The target is ribosome-binding factor A, from the Bacteroidota/Chlorobiota group.

Target sequence: MGVLQEKISKLIQQELSMLFQKDEHYWFEGTMVSVSVVRVTADLSLAKVYISAFGKKKPQEILDILNEHVHEVRFALGNRIKNKVRKIPELRFYIDDSLEYAQKIDELLKN

Starting binder, 86 residues: PSAYEILMAFVRAVVNVVRQNPHATAEELIGRYDKIKAENAEPFEKLKQWFIRQGLSEKEADETVRKMFVFTIVLAVRERDAAQNQ

Predicted structure:
Amino acid sequence: MGVLQEKISKLIQQELSMLFQKDEHYWFEGTMVSVSVVRVTADLSLAKVYISAFGKKKPQEILDILNEHVHEVRFALGNRIKNKVRKIPELRFYIDDSLEYAQKIDELLKN
Amino acid sequence: PSAYEILMAFVRAVVNVVRQNPHATAEELIGRYDKIKAENAEPFEKLKQWFIRQGLSEKEADETVRKMFVFTIVLAVRERDAAQNQ
Repeated sequence: MGVLQEKISKLIQQELSMLFQKDEHYWFEGTMVSVSVVRVTADLSLAKVYISAFGKKKPQEILDILNEHVHEVRFALGNRIKNKVRKIPELRFYIDDSLEYAQKIDELLKN
Repeated sequence: PSAYEILMAFVRAVVNVVRQNPHATAEELIGRYDKIKAENAEPFEKLKQWFIRQGLSEKEADETVRKMFVFTIVLAVRERDAAQNQ
């Protein structure tokens, strides 16, 4: 990943993390939503956003909410980073696959 | 403190444990949960109390904090191991 891609990926990760932890997000109701990694494509047109969720809502519920509101999330992100990027990438949300692995380890160690 | 600040303090505490134990496996560190929680009581307790304020029971909050610990250890160990291979 190039220096610019990495810089934009980290910027988006930081800004989305802050947006998702604001107290007034009705969508997440009692759930901490973590942005594990953001991977931006080489042409900077797409940001793949990997999330996890802990609390009242399960990860799939959060994914469904984010997909339903993707344009609102992108608009909010754009307002935060418009002066730092040439264009605001499209967003795609994924559940971090490390969550499934972590849950498997935790089950084995509860004994 | 904000939810973001509580989350980041917790993540930093857990990542620091991984950094101070560069040869420990994720399983070994997860097995040390009670010790690590005791040694990092403030960020763990603040995270637990945030979940309680959201309406989780004490048991649910304890379970959620543990799940977040396990997930953060797995990610931090994977990141550590990837860096060592470069």

Every structure and every effect on binding described here comes from a prediction model, not from a laboratory measurement.

## Round 1: Ala3Gly, Thr64Val and Phe71Met

Each round tests one or more swaps on the incumbent, the best design so far, which at this point is the starting binder. By the model's reckoning, the Ala3Gly, Thr64Val, Phe71Met variant is a much weaker binder than the incumbent, which stays unchanged. Phe71, on the binder's fourth helix, lies against the target's Ser52, Phe54, Asp96, Ser98, Leu99 and Ala102; Met71 keeps only Phe54 and Leu99. Val64 still rests on the target's Phe54, as Thr64 does, and residue 3 makes only marginal contacts either way. On helix 1, Tyr4 loses the target's Ser17 and Met18, and Ile6 loses Met32. The loss of an aromatic ring at 71 probably matters, but three swaps arrive together and none can be blamed alone.

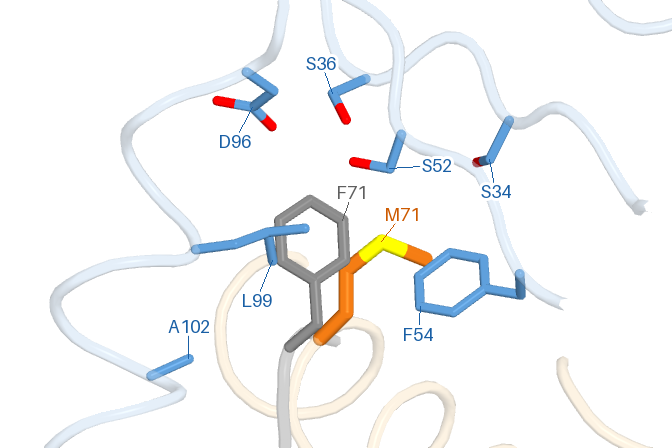
Close-up of Phe71Met, with the old side chain in gray, the new one in orange and the target's Ser34, Ser36, Ser52, Phe54, Asp96, Leu99 and Ala102 in blue. These views use one predicted model apiece and draw its polar contacts as dashes; the text follows the consensus of the predictions, so the two can differ.

## Round 2: Leu56Gln

Benchmarked against the incumbent, the Leu56Gln variant is predicted to rank about equally for binding, and the incumbent is kept. Leu56 sits in the loop between the binder's third and fourth helices, where it covers the target's Lys56. Gln56 gives up that contact and only grazes the target's Gly55, while the binder's Arg66 gains a contact with Lys110. The likely reading is that the leucine's greasy contact with a charged, flexible lysine is worth little here.

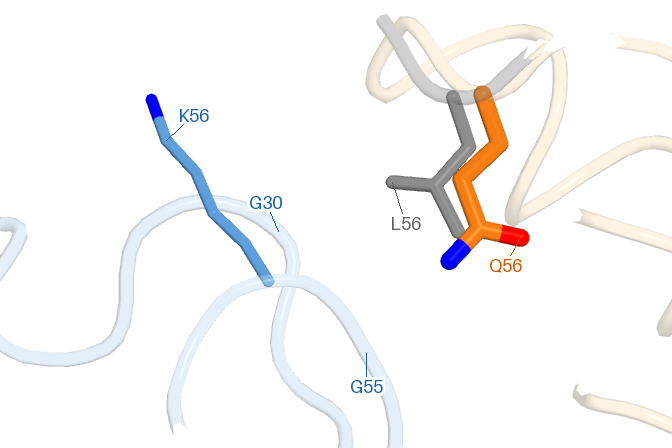
Close-up of Leu56Gln with the target's Gly30, Gly55 and Lys56.

## Round 3: Tyr4His, Gln54Leu and Arg66Lys

Carrying Tyr4His, Gln54Leu and Arg66Lys, the binder is predicted to attach far less firmly, so the incumbent stands. The whole binder shifts in its modelled position. Tyr4 starts against the target's Ser17, Met18 and Gln21; His4 has only faint contacts with Gln13, Ser34, Val35 and Ser36. Leu54 touches Gly30, Thr31 and Met32 but loses the hydrogen bond that the backbone of Gln54 makes to the target's Lys56. Arg66 forms a salt bridge with the target's Asp106, and Lys66, despite having the same charge, reaches nothing steadily. With the pose itself moved, the contacts cannot show which swap does the damage.

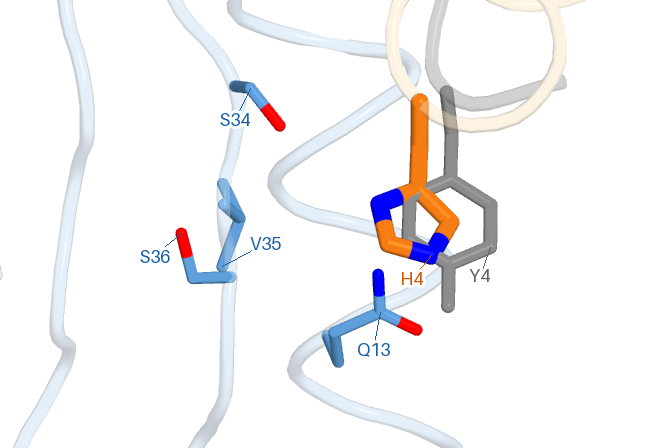
Close-up of Tyr4His, the old binder laid onto the new pose, with the target's Gln13, Ser34, Val35 and Ser36.

## Round 4: Gln54Leu

By the model's reckoning, the Gln54Leu variant, now tested alone, is a much weaker binder than the incumbent, which is retained. Gln54 is at the end of the binder's third helix, beside the target's Gly30. Leu54 still touches that glycine, but the backbone hydrogen bond to the target's Lys56 disappears. Nearby, Ile6 and Leu47 lose the target's Met32, and Trp50 loses Gly30. The contacts record a loosening around this corner, but they don't explain why a side chain of similar size should cause it.

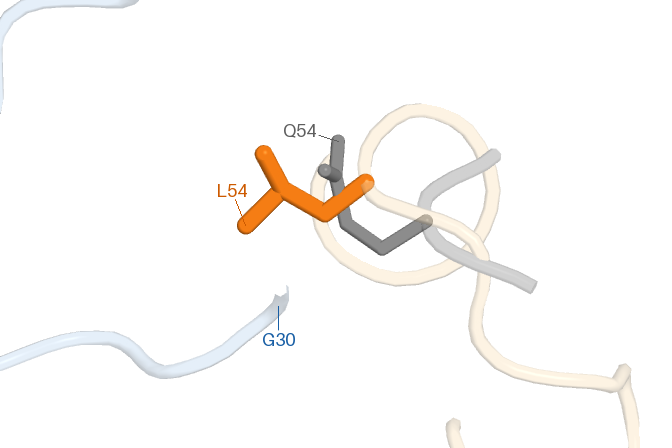
Close-up of Gln54Leu with the target's Gly30.

## Round 5: Tyr4Asn, Leu7Ile and Leu75Glu

Benchmarked against the incumbent, the Tyr4Asn, Leu7Ile, Leu75Glu variant is predicted to rank far lower for binding, and it is set aside. Asn4 keeps only a slight touch on the target's Gln21, without the Ser17 and Met18 contacts of Tyr4. Ile7 holds the target's Met32 but no longer Gln21. On helix 4, Leu75 rests on the target's Ser98; Glu75 makes a hydrogen bond to that serine but brings its negative charge close to Asp96. That repulsion, added to the lost ring at position 4, plausibly contributes, though the three effects cannot be separated.

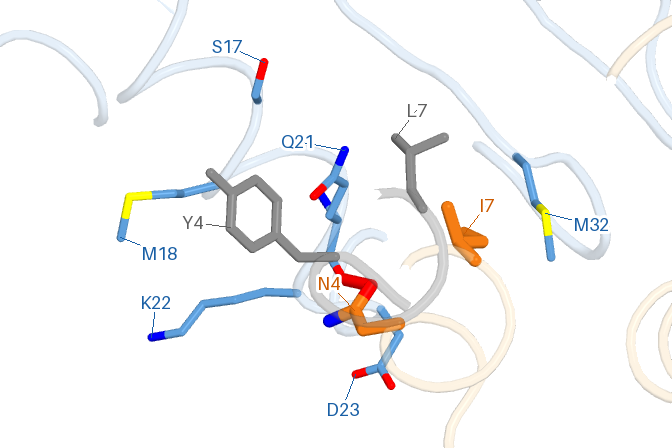
Close-up of Tyr4Asn and Leu7Ile with the target's Ser17, Met18, Gln21, Lys22, Asp23 and Met32.

## Round 6: Leu56Ala

Carrying Leu56Ala, the binder is predicted to attach with about equal firmness, and the incumbent remains in place. This is the loop position of Round 2 again. Leu56 covers the target's Lys56, whereas the short Ala56 has no lasting contact with the target at all. As with glutamine, losing the leucine costs little in the model, which suggests that this contact is peripheral.

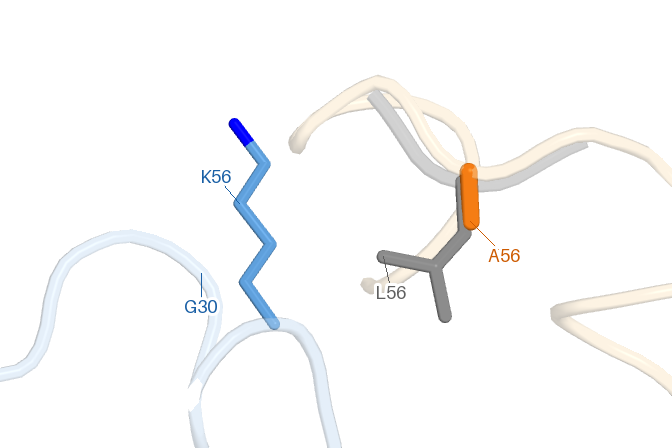
Close-up of Leu56Ala with the target's Gly30 and Lys56.

## Round 7: Ala3Phe

By the model's reckoning, the Ala3Phe variant is a much weaker binder than the incumbent, which is kept. Ala3, near the start of helix 1, is only at the fringe of the target's Gln21, Asp23 and Met32. Phe3 settles against Met32, but Tyr4 loses Ser17 and Met18, and Ile6 loses its own hold on Met32. The likely cause is size: the new ring gains one contact while its neighbors give up several.

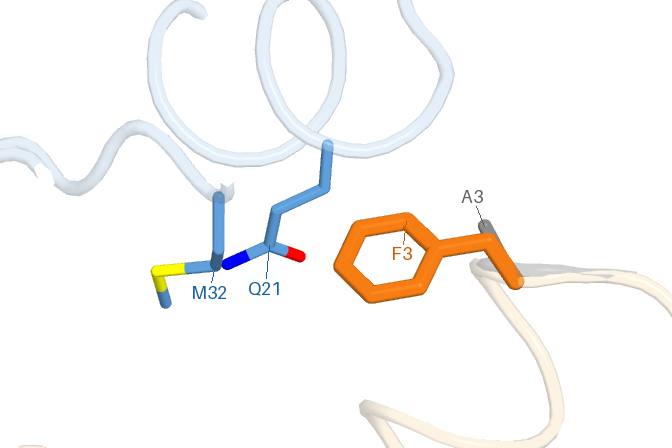
Close-up of Ala3Phe, the old binder laid onto the new pose, with the target's Gln21 and Met32.

## Round 8: Phe71Ile

Benchmarked against the incumbent, the Phe71Ile variant is predicted to rank far lower for binding, and the incumbent does not change. Of the six target residues that Phe71 covers, Ile71 keeps only Leu99. The binder's Arg78 also loses its hydrogen bond to the target's Ser98, and Ile6 loses Met32, while Leu56 gains the target's Gly55. Isoleucine is greasy but lacks the broad, flat ring, which probably explains the lost coverage.

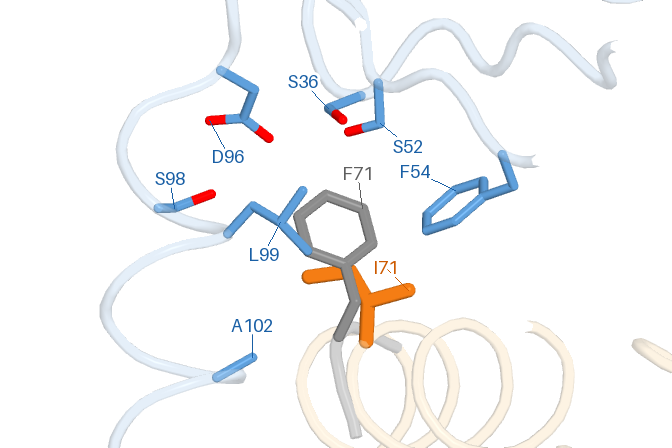
Close-up of Phe71Ile with the target's Ser36, Ser52, Phe54, Asp96, Ser98, Leu99 and Ala102.

## Round 9: Gly55Met

Carrying Gly55Met, the binder is predicted to attach about as firmly as before, so the incumbent stays. The binder's Gly55, in the loop after helix 3, has only a faint contact with the target's Lys56, and the much longer Met55 does no better. Ile6 loses Met32 and Arg66 lies less closely on Asp106, yet the prediction hardly moves. The side chain probably finds no greasy surface to cover here.

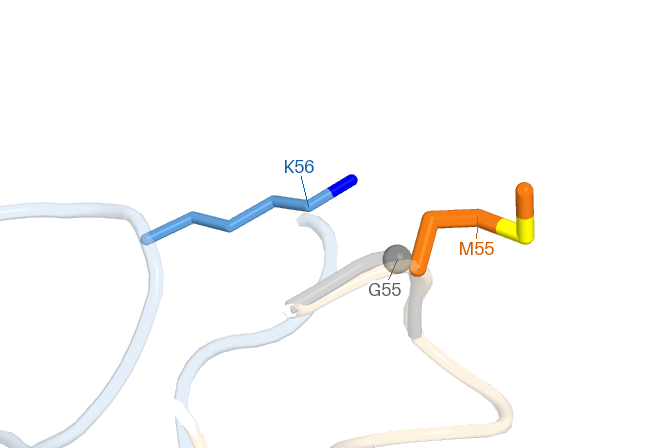
Close-up of the binder's Gly55Met with the target's Lys56.

## Round 10: Phe71Tyr

By the model's reckoning, the Phe71Tyr variant is a stronger binder than the incumbent and takes its place, so Tyr71 is carried forward. Tyr71 keeps all six of the target residues that Phe71 covers: Ser52, Phe54, Asp96, Ser98, Leu99 and Ala102. It adds hydrogen bonds to Ser52 and Asp96. The likely gain is the hydroxyl group, which gives the ring polar partners without costing it any contact.

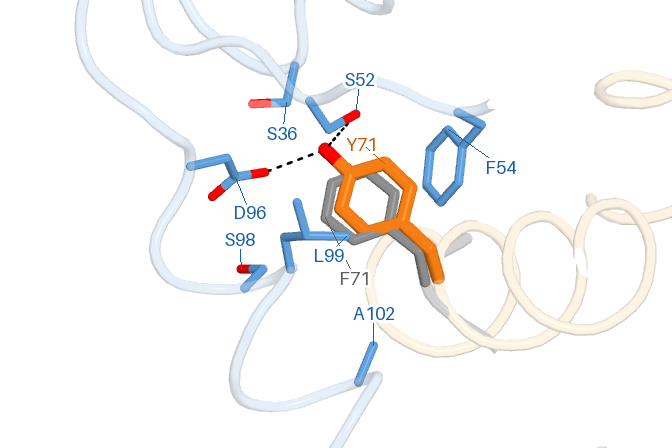
Close-up of Phe71Tyr with the target's Ser36, Ser52, Phe54, Asp96, Ser98, Leu99 and Ala102.

## Round 11: Tyr4Phe, Gly31Ala and Thr72Phe

Benchmarked against the incumbent, the Tyr4Phe, Gly31Ala, Thr72Phe variant is predicted to rank higher for binding. It becomes the new incumbent, and all three swaps are carried forward with Tyr71. Phe4 holds the target's Met18 and Gln21 just as Tyr4 does. Ala31, on helix 2, gains a light touch on Leu109 where Gly31 has none, and Phe72, on helix 4, gains a similar touch on Ser34. A little added nonpolar surface may help, but the changes are small and the gain belongs to the three together.

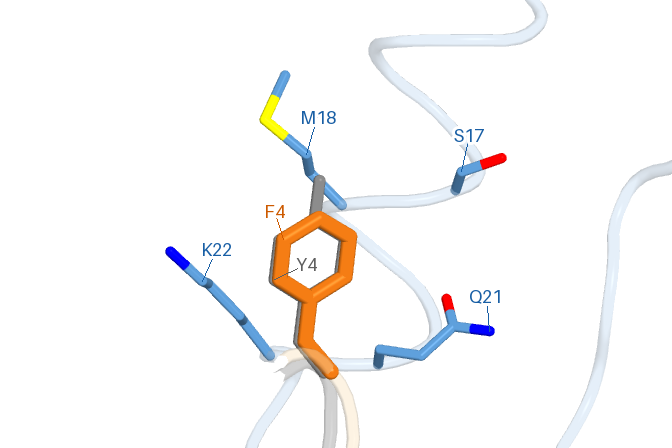
Close-up of Tyr4Phe with the target's Ser17, Met18, Gln21 and Lys22.

## Round 12: Leu56Pro, Leu75Tyr and Arg78Asp

Carrying Leu56Pro, Leu75Tyr and Arg78Asp, the binder is predicted to attach far less firmly, and the incumbent holds. Pro56 drops the target's Lys56. Tyr75 makes a hydrogen bond to the backbone of the target's Ser36, where Leu75 has only weak contacts, and Tyr71 gains a bond to the same serine. Arg78, however, lies on the target's Tyr101 and hydrogen-bonds to Ser98, and Asp78 does neither. The backbone bond from Gln54 to Lys56 also goes. The shorter, oppositely charged side chain at 78 is a plausible contributor, not a proven one.

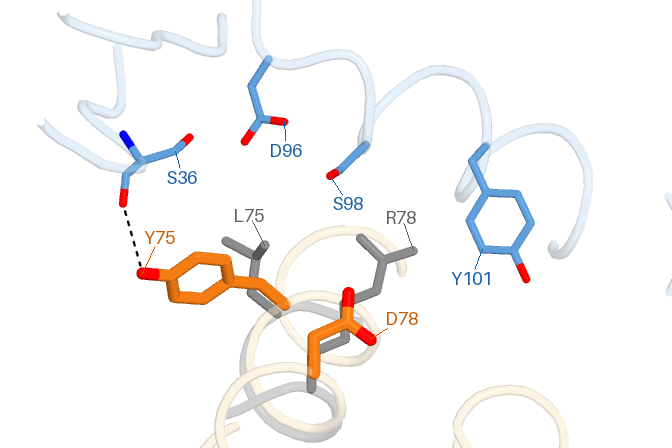
Close-up of Leu75Tyr and Arg78Asp with the target's Ser36, Asp96, Ser98 and Tyr101.

## Round 13: Ala31Glu, Phe51Gln and Lys67Glu

By the model's reckoning, the Ala31Glu, Phe51Gln, Lys67Glu variant is a weaker binder than the incumbent, which is retained. Phe51, on helix 3, lies on the target's Met32, Phe54 and Gly55; Gln51 only skims them. The other two swaps look favorable on contacts alone: Glu31 reaches Leu109 more fully, and Glu67 stays on Phe54 while adding a hydrogen bond to Gln103. Ile6 loses Met32 and Trp50 loses Thr31. Replacing a greasy ring with a polar chain at 51 probably hurts, though the round does not isolate it.

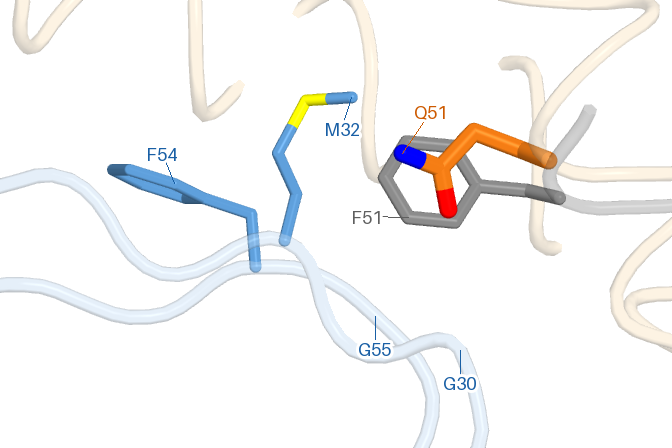
Close-up of Phe51Gln with the target's Gly30, Met32, Phe54 and Gly55.

## Round 14: Glu27Asp, Phe51Arg and Val74Ala

Benchmarked against the incumbent, the Glu27Asp, Phe51Arg, Val74Ala variant is predicted to rank far lower for binding, and the incumbent stays. In the incumbent, Glu27 is at the edge of the target's Tyr101, Ile105 and Leu109, Phe51 covers Met32, Phe54 and Gly55, and Val74 rests on Tyr101 and Ala102. With the swaps, the model no longer places the binder reliably, so the new contacts can't be read. A charged arginine in Phe51's greasy setting is a likely problem, but the three swaps remain entangled.

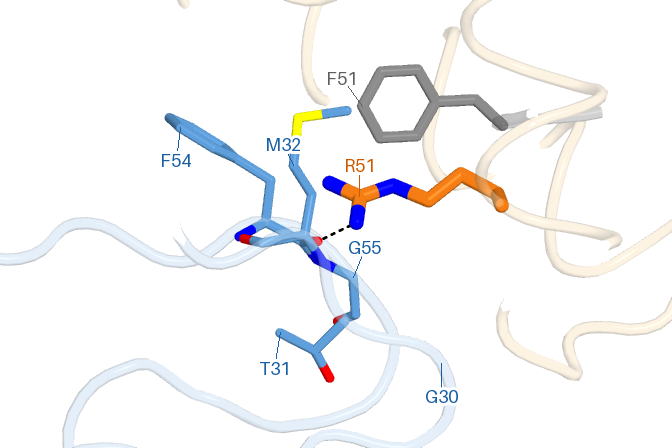
Close-up of Phe51Arg with the target's Gly30, Thr31, Met32, Phe54 and Gly55.

## Round 15: Ala24Ser

Carrying Ala24Ser, the binder is predicted to attach with about the same firmness, and the incumbent is unchanged. Residue 24 is in the loop between helices 1 and 2, and neither side chain has a lasting contact with the target. Phe4 gains Ser17 and Phe72 gains Ser34, without a clear predicted benefit. A small swap away from the interface would be expected to matter little.

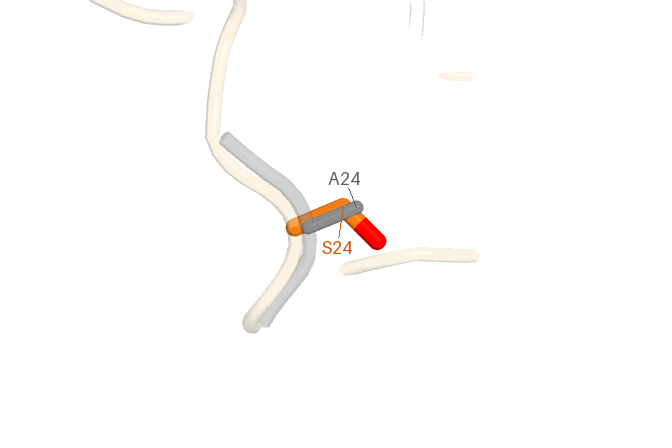
Close-up of Ala24Ser, where no target residue is close enough to be drawn.

## Round 16: Tyr71Leu

By the model's reckoning, the Tyr71Leu variant is a much weaker binder than the incumbent, which keeps Tyr71. Leu71 retains the target's Phe54 and Ser98 but loses Ser52, Asp96 and Leu99, along with both hydrogen bonds. Lys67 also loses Phe54, while Gln54 gains a contact with Lys56. Leucine offers neither the ring nor the hydroxyl, which fits the large predicted drop.

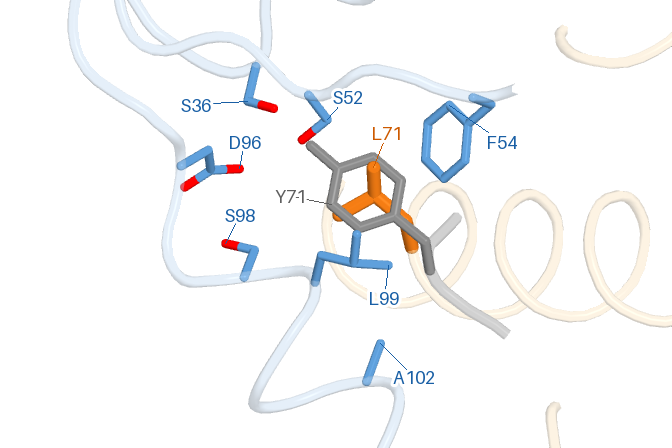
Close-up of Tyr71Leu with the target's Ser36, Ser52, Phe54, Asp96, Ser98, Leu99 and Ala102.

## Round 17: Thr25Ser

Benchmarked against the incumbent, the Thr25Ser variant is predicted to rank about equally for binding, and the incumbent stays. Thr25 is in the same loop as Ala24 and does not engage the target; nor does Ser25. The two side chains are alike in polarity and close in size, so a neutral prediction is unsurprising.

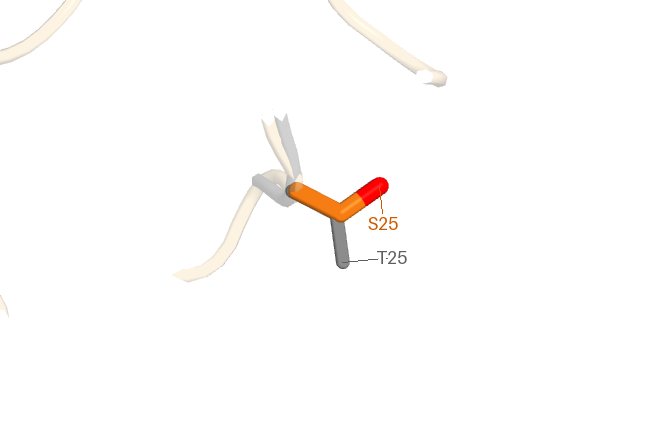
Close-up of Thr25Ser, where no target residue is close enough to be drawn.

## Round 18: Glu27Ser, Leu56Ile and Arg78Ala

Carrying Glu27Ser, Leu56Ile and Arg78Ala, the binder is predicted to attach less firmly, and the incumbent is kept. Ser27 still brushes the target's Ile105 and Leu109 but not Tyr101. Ile56 holds Lys56 and adds the target's Gly55. Ala78 loses both the hydrogen bond to Ser98 and the contact with Tyr101, and Lys67 loses Phe54. The truncated side chain at 78 is the clearest loss, so it probably contributes, but it is not tested alone.

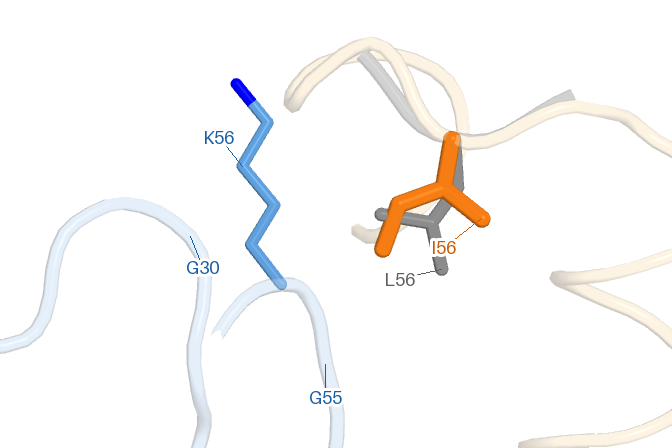
Close-up of Leu56Ile with the target's Gly30, Gly55 and Lys56.

## The final design

The best design overall is the incumbent from Round 11, which differs from the starting binder by Tyr4Phe, Gly31Ala, Phe71Tyr and Thr72Phe and is predicted to bind better than it.

Final binder: PSAFEILMAFVRAVVNVVRQNPHATAEELIARYDKIKAENAEPFEKLKQWFIRQGLSEKEADETVRKMFVYFIVLAVRERDAAQNQ

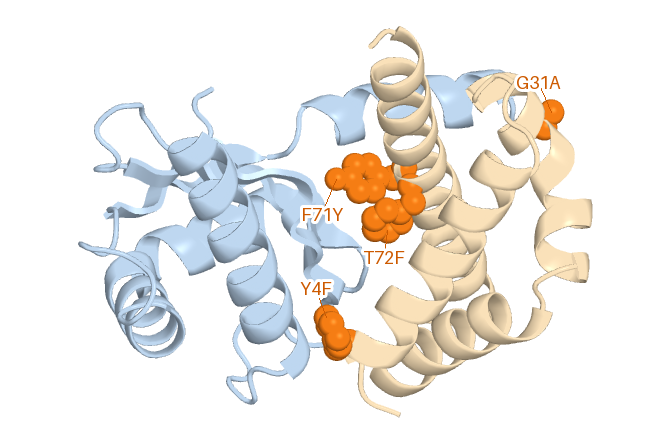
The whole final complex, with the target in pale blue, the binder in pale orange and the side chains that differ from the start as orange spheres.

## What this target wants from a binder

The clearest lesson is at binder position 71. The predictions favor an aromatic side chain against the target's Phe54 and Leu99, and favor tyrosine most, since it also bonds to Ser52 and Asp96. Isoleucine and leucine each fall far behind when tested alone, and methionine does so in company.

Position 54 favors glutamine over leucine, a result that holds in isolation even though the contacts don't fully explain it. Position 3 favors a small residue: phenylalanine alone is costly, while glycine is tested only alongside other swaps.

Other preferences are more tentative. Position 4 seems to want an aromatic ring over Met18 and Gln21, as the histidine and asparagine variants both fall, though always with other swaps. Phe51 seems to suit the greasy patch of Met32 and Phe54 better than glutamine or arginine. Arg78, which reaches Ser98 and Tyr101, and Arg66, paired with Asp106, look worth keeping. A negative charge at position 75, near Asp96, looks unwise.

The loops are more forgiving. Position 56 accepts glutamine or alanine, position 55 accepts methionine, and positions 24 and 25 accept serine, all with little predicted change. Trp50, Leu47 and Ile6 gather around Met32 but are never swapped, so their importance is inferred from contacts alone.